Interviewer: The target is thiamine biosynthesis protein from Porphyridium: METKSYIFDNRIRIKLNGEFFSCSTNFSIANLIDYLDFQSEKVILEHNSKLVHSNEFHQSFLKDGDNVEIVTIVGGG

The starting nanobody, numbered sequentially, is: QVQLVETGGGLVQPGGSLRLSCTASGFTFSIHIMTWYRQAPGKQRELVAVISSSGGFTNYTDSVRGRFTISRDNTKNMVYLQMNSLKPEDTAVYYCNVNRSSSWGQGTQVTVSS

Designer: All structures and binding changes here are computed predictions, not measurements.

Interviewer: Binder F57 packs against target I44 and L51, while binder N99 touches target N17 and hydrogen-bonds to E69. With F57->K and N99->Y, does predicted binding match, exceed or fall short of the start?

Designer: It falls far short, with no reliable pose. Charge beside hydrophobic residues or bulk at 99 could be responsible.

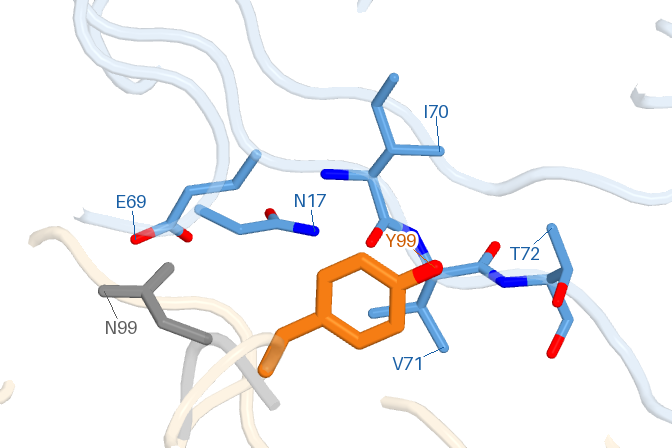
N99->Y overlaid on the earlier pose near target N17 and E69, with the old side chain gray, the new orange and target residues blue. In every panel, a dashed line is a polar contact in that particular model; a bond that most other predictions lack is treated as absent in the text.

Interviewer: Binder V50 contacts target I44 and V71, and binder S53 hydrogen-bonds to target E46. Do V50->I and S53->D diminish predicted binding?

Designer: Yes, greatly, and no convincing complex emerges. Aspartate may repel target E46, though the isoleucine could also matter.

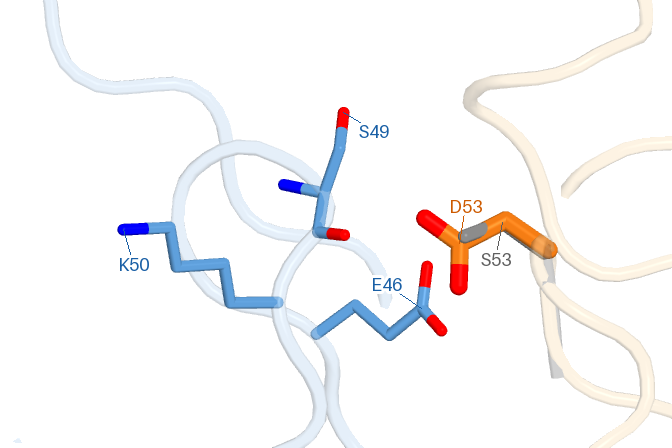
S53->D overlaid on the earlier pose near target E46 and S49.

Interviewer: Is the modelled complex favoured or disfavoured by N99->G alone, removing the side chain that meets target N17 and E69?

Designer: Neither, so the start remains the running best. Glycine merely grazes target V71, suggesting asparagine's contacts are dispensable.

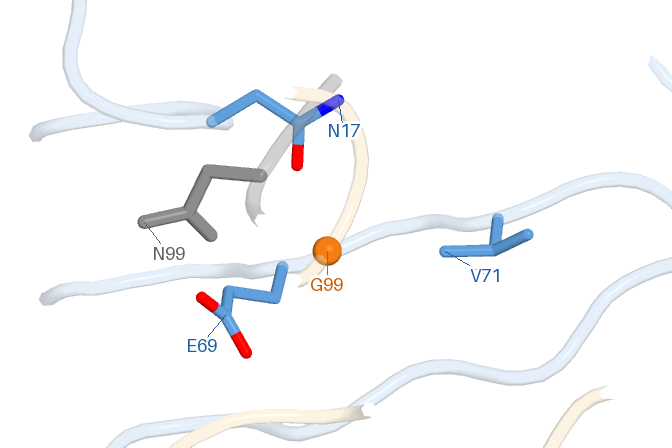
N99->G near target N17, E69 and V71.

Interviewer: F57->Y adds a hydroxyl to the ring against target I44 and L51. How does predicted binding compare?

Designer: It exceeds the start, giving a new running best. The ring keeps both contacts, binder S53 gains a hydrogen bond to target S49's backbone, and binder D62 reaches target G76. The benefit may be indirect.

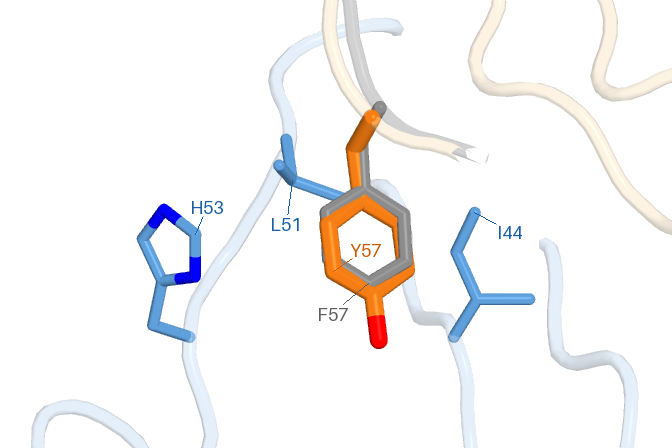
F57->Y near target I44 and L51.

Interviewer: Binder I33 touches target I44, E46, E69 and V71, with a backbone bond to E69; binder I51 brushes target I44. Do I33->D and I51->V weaken predicted binding?

Designer: Yes, severely, leaving no dependable pose. I suspect the aspartate, which replaces hydrophobic packing with negative charge near two glutamates.

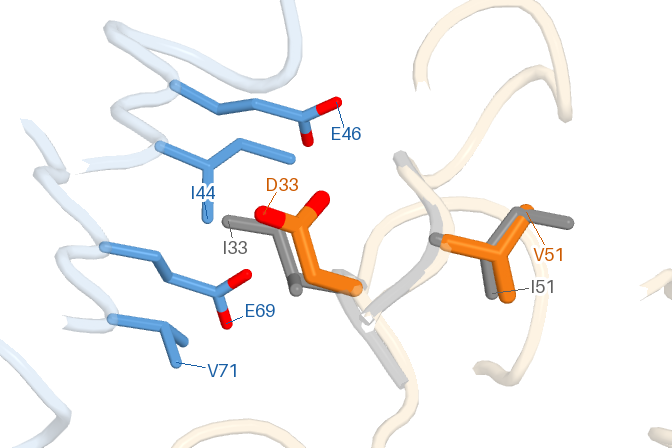
I33->D and I51->V overlaid on the earlier pose near target I44, E46, E69 and V71.

Interviewer: Binder S53 bonds to target E46 and S49, and binder R100 rests on target N17. Do S53->T and R100->V favour the modelled complex?

Designer: They disfavour it. Threonine keeps the bonds to target E46 but loses S49, and valine makes no lasting contact. Either loss could matter.

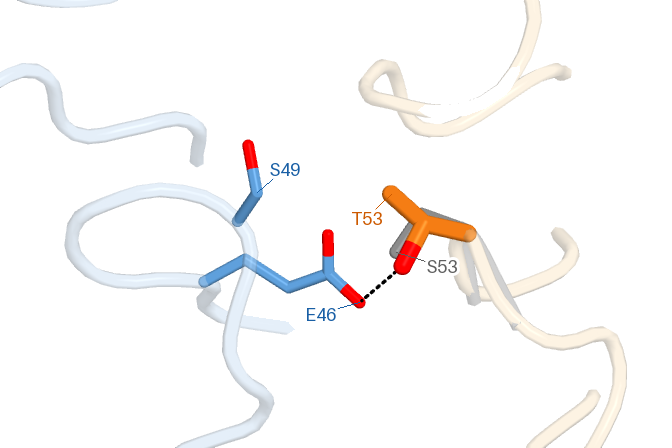
S53->T near target E46 and S49.

Interviewer: Take R100->T, again beside target N17, with S101->G, where serine has no steady contact. Where does predicted binding stand?

Designer: It exceeds the running best, so both carry forward. Threonine packs against target N17, G18 and E69, while glycine stays unengaged. The broader contact may help, as might a more flexible CDR3 loop.

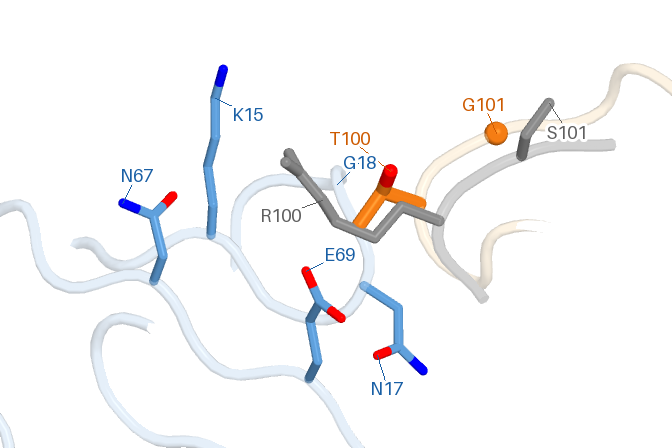
R100->T and S101->G near target N17, G18 and E69.

Interviewer: Binder S52 only skims target I44, E46 and L51. Does S52->A diminish predicted binding?

Designer: No, it is about the same, and serine stays. Alanine still skims target I44 and E46, so the hydroxyl seems unnecessary.

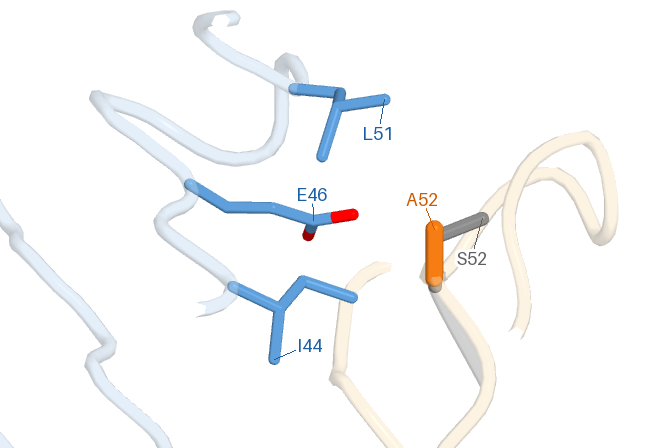
S52->A near target I44, E46 and L51.

Interviewer: S53->L replaces the serine bonded to target E46 and S49, and Y57->E the ring on target I44 and L51. Is the modelled complex favoured?

Designer: It is strongly disfavoured, with no trustworthy pose. Losing the hydroxyl at 53 and putting charge against hydrophobic residues are both plausible causes.

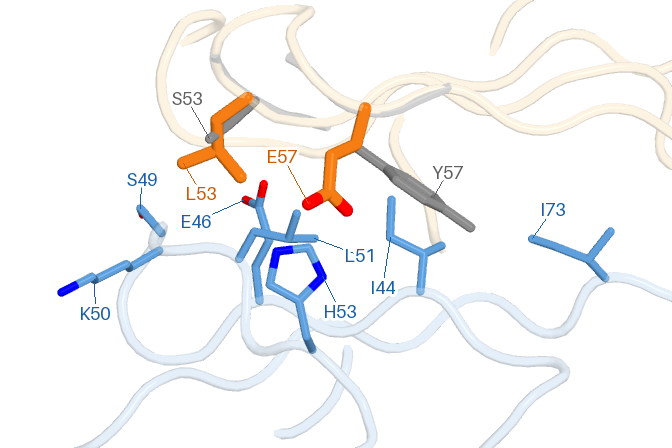
S53->L and Y57->E overlaid on the earlier pose near target I44, E46, S49 and L51.

Interviewer: S52->L enlarges the residue skimming target I44, E46 and L51. Does predicted binding rise, hold or fall?

Designer: It falls sharply. Leucine packs against all three, but binder I33 and V50 lose target I44, and binder T35 loses target V71. The bulk probably props the surfaces apart.

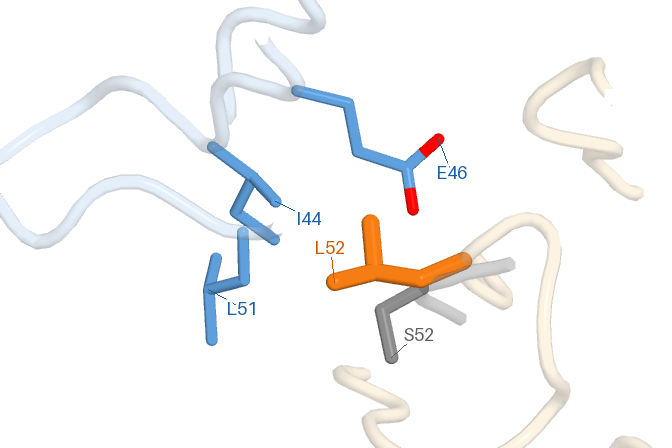
S52->L near target I44, E46 and L51.

Interviewer: Does Y57->H, changing the ring on target I44 and L51, diminish predicted binding?

Designer: Yes. Histidine keeps L51 but loses I44, and binder S53's bond to target S49 disappears. A smaller, more polar ring probably covers this patch less well.

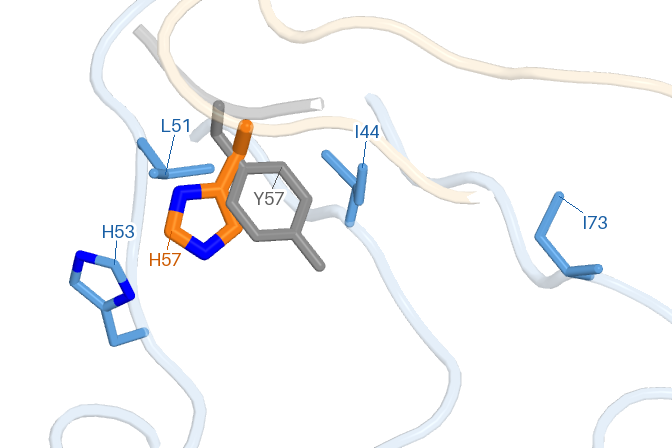
Y57->H near target I44 and L51.

Interviewer: Binder N99 now bonds to target N17 and I70's backbone and touches V71; binder T100 meets target N17, G18 and E69. Do N99->K and T100->H favour the modelled complex?

Designer: They disfavour it. Lysine touches target N17 and V71 without those hydrogen bonds, and histidine hardly reaches N17 and G18. The larger pair may fit poorly.

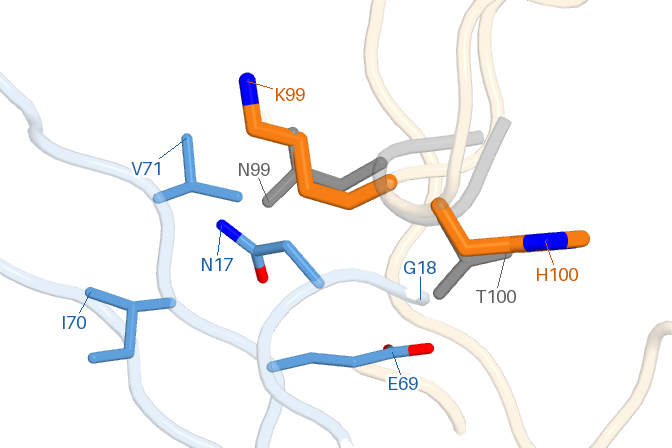
N99->K and T100->H near target N17, G18 and V71.

Interviewer: Consider S52->D and S53->V, where the first serine skims target I44, E46 and L51 and the second bonds to E46 and S49. How does predicted binding compare?

Designer: It falls far short. Aspartate sits near target E46, like charge against like, and valine keeps only the backbone bond to that glutamate. Both probably hurt.

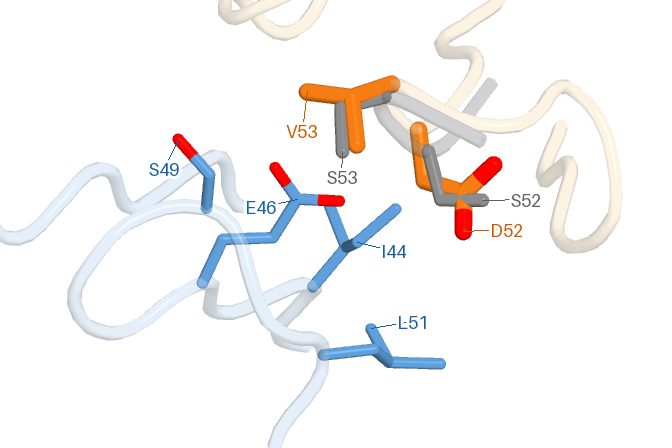
S52->D and S53->V near target E46 and S49.

Interviewer: Does Y57->F, restoring the original ring against target I44 and L51, diminish predicted binding?

Designer: Yes. Both contacts persist, although binder T100 loses target G18. Tyrosine is preferred again, but the local contacts don't explain why.

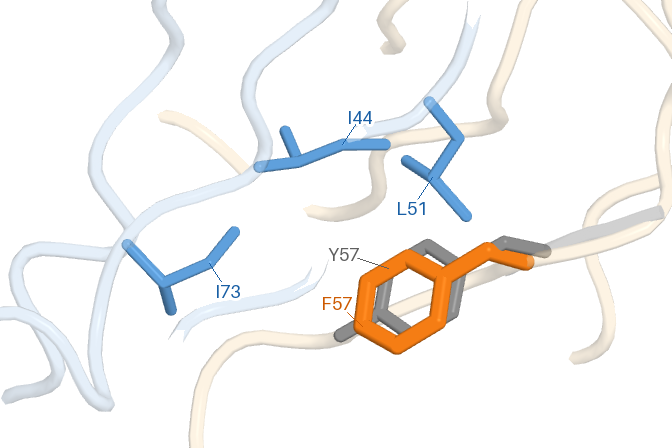
Y57->F near target I44 and L51.

Interviewer: Binder I31's backbone bonds to target S49, binder N59 touches target I73, and binder N99 meets target N17, I70 and V71. Do I31->D, N59->H and N99->S favour the modelled complex?

Designer: They do, and all carry forward. Aspartate keeps the backbone bond, histidine spans target I44 and I73, and serine bonds to target E69, though binder I33 loses target I44. The new contacts may help, but no mutation can be credited individually.

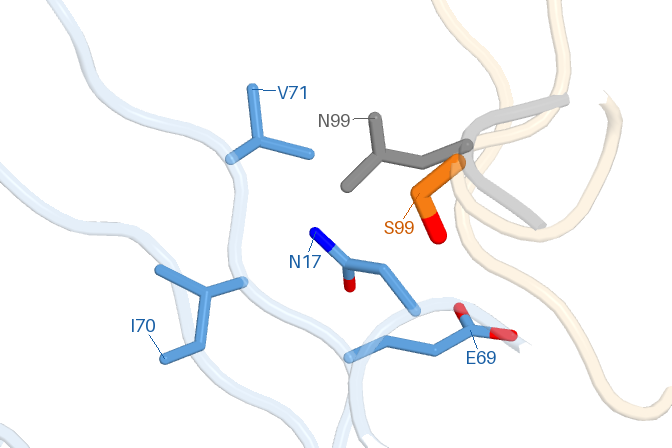
N99->S near target N17, E69 and V71.

Interviewer: Binder H32 packs on and hydrogen-bonds to target E69. With H32->R, how does predicted binding compare?

Designer: It roughly matches the running best, so histidine stays. Arginine forms a salt bridge with target E69 and bonds to N17's backbone, but binder D31 and S53 lose their bonds to target S49. Gains and losses may cancel.

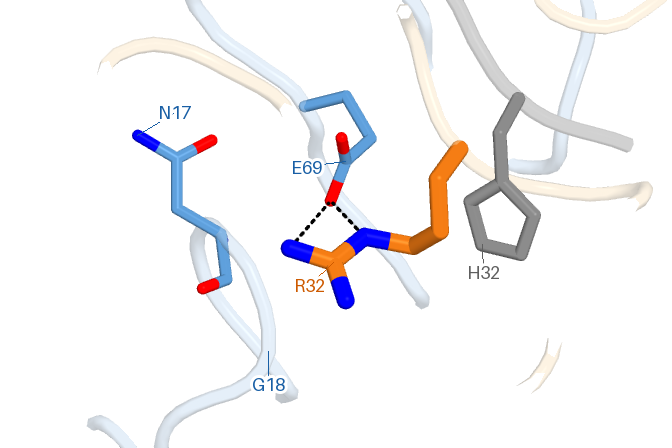
H32->R near target N17 and E69.

Interviewer: Binder S99 bonds to target E69, and binder T100 touches target N17, G18 and E69. Do S99->P and T100->I diminish predicted binding?

Designer: No, they enhance it, making a new running best. Proline packs against target N17 and E69, isoleucine against N17 and G18. Together they may give a stiffer, snugger loop.

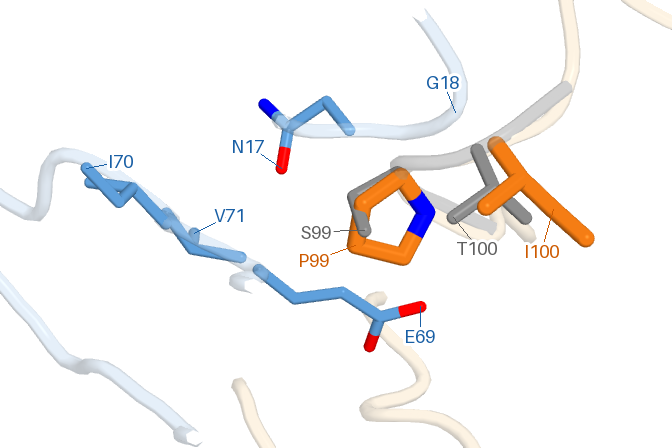
S99->P and T100->I near target N17, G18 and E69.

Interviewer: Does S53->F, replacing the serine bonded to target E46 and S49, favour the modelled complex?

Designer: It strongly disfavours it, and no credible pose remains. The ring lacks serine's hydroxyl and is probably too large.

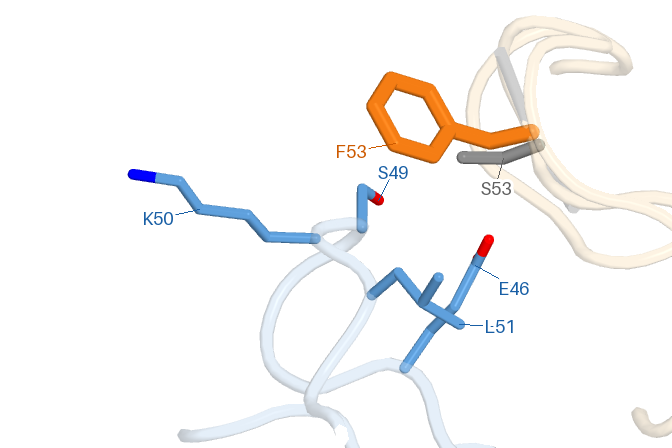
S53->F overlaid on the earlier pose near target E46 and S49.

Interviewer: Which design is best overall?

Designer: The one carrying I31->D, F57->Y, N59->H, N99->P, R100->I and S101->G, predicted to bind far better than the start: QVQLVETGGGLVQPGGSLRLSCTASGFTFSDHIMTWYRQAPGKQRELVAVISSSGGYTHYTDSVRGRFTISRDNTKNMVYLQMNSLKPEDTAVYYCNVPIGSSWGQGTQVTVSS

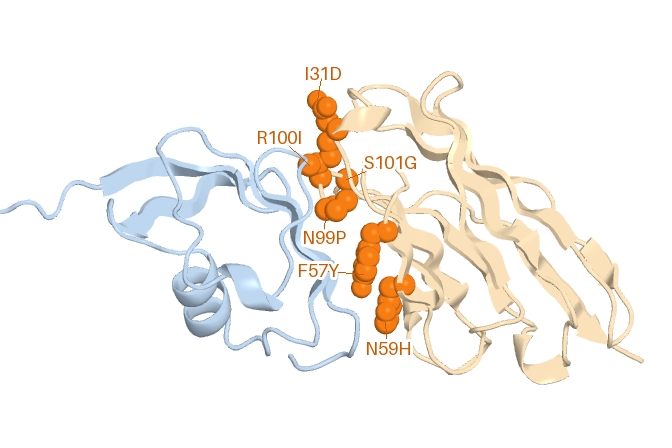
The final complex, with the target pale blue, the binder pale orange and changed side chains as orange spheres.

Interviewer: What does this target want from a binder?

Designer: The predictions favour covering its hydrophobic I44, L51, V71 and I73 with binder I33, T35, L47, V50, Y57 and H59, with tyrosine the best ring tried at 57. Around that patch, binder S53 hydrogen-bonds to target E46 and S49, and histidine or arginine at binder 32 engages target E69. Binder 52 should stay small, while proline and isoleucine at 99 and 100 suit the target's N17 and G18 loop as a pair.

The predictions argue against bulk at binder 52 or 53, and every design replacing S53 fares worse. Acidic residues at binder 33, 52, 53 or 57 also look unsuitable, although each appears only alongside another mutation.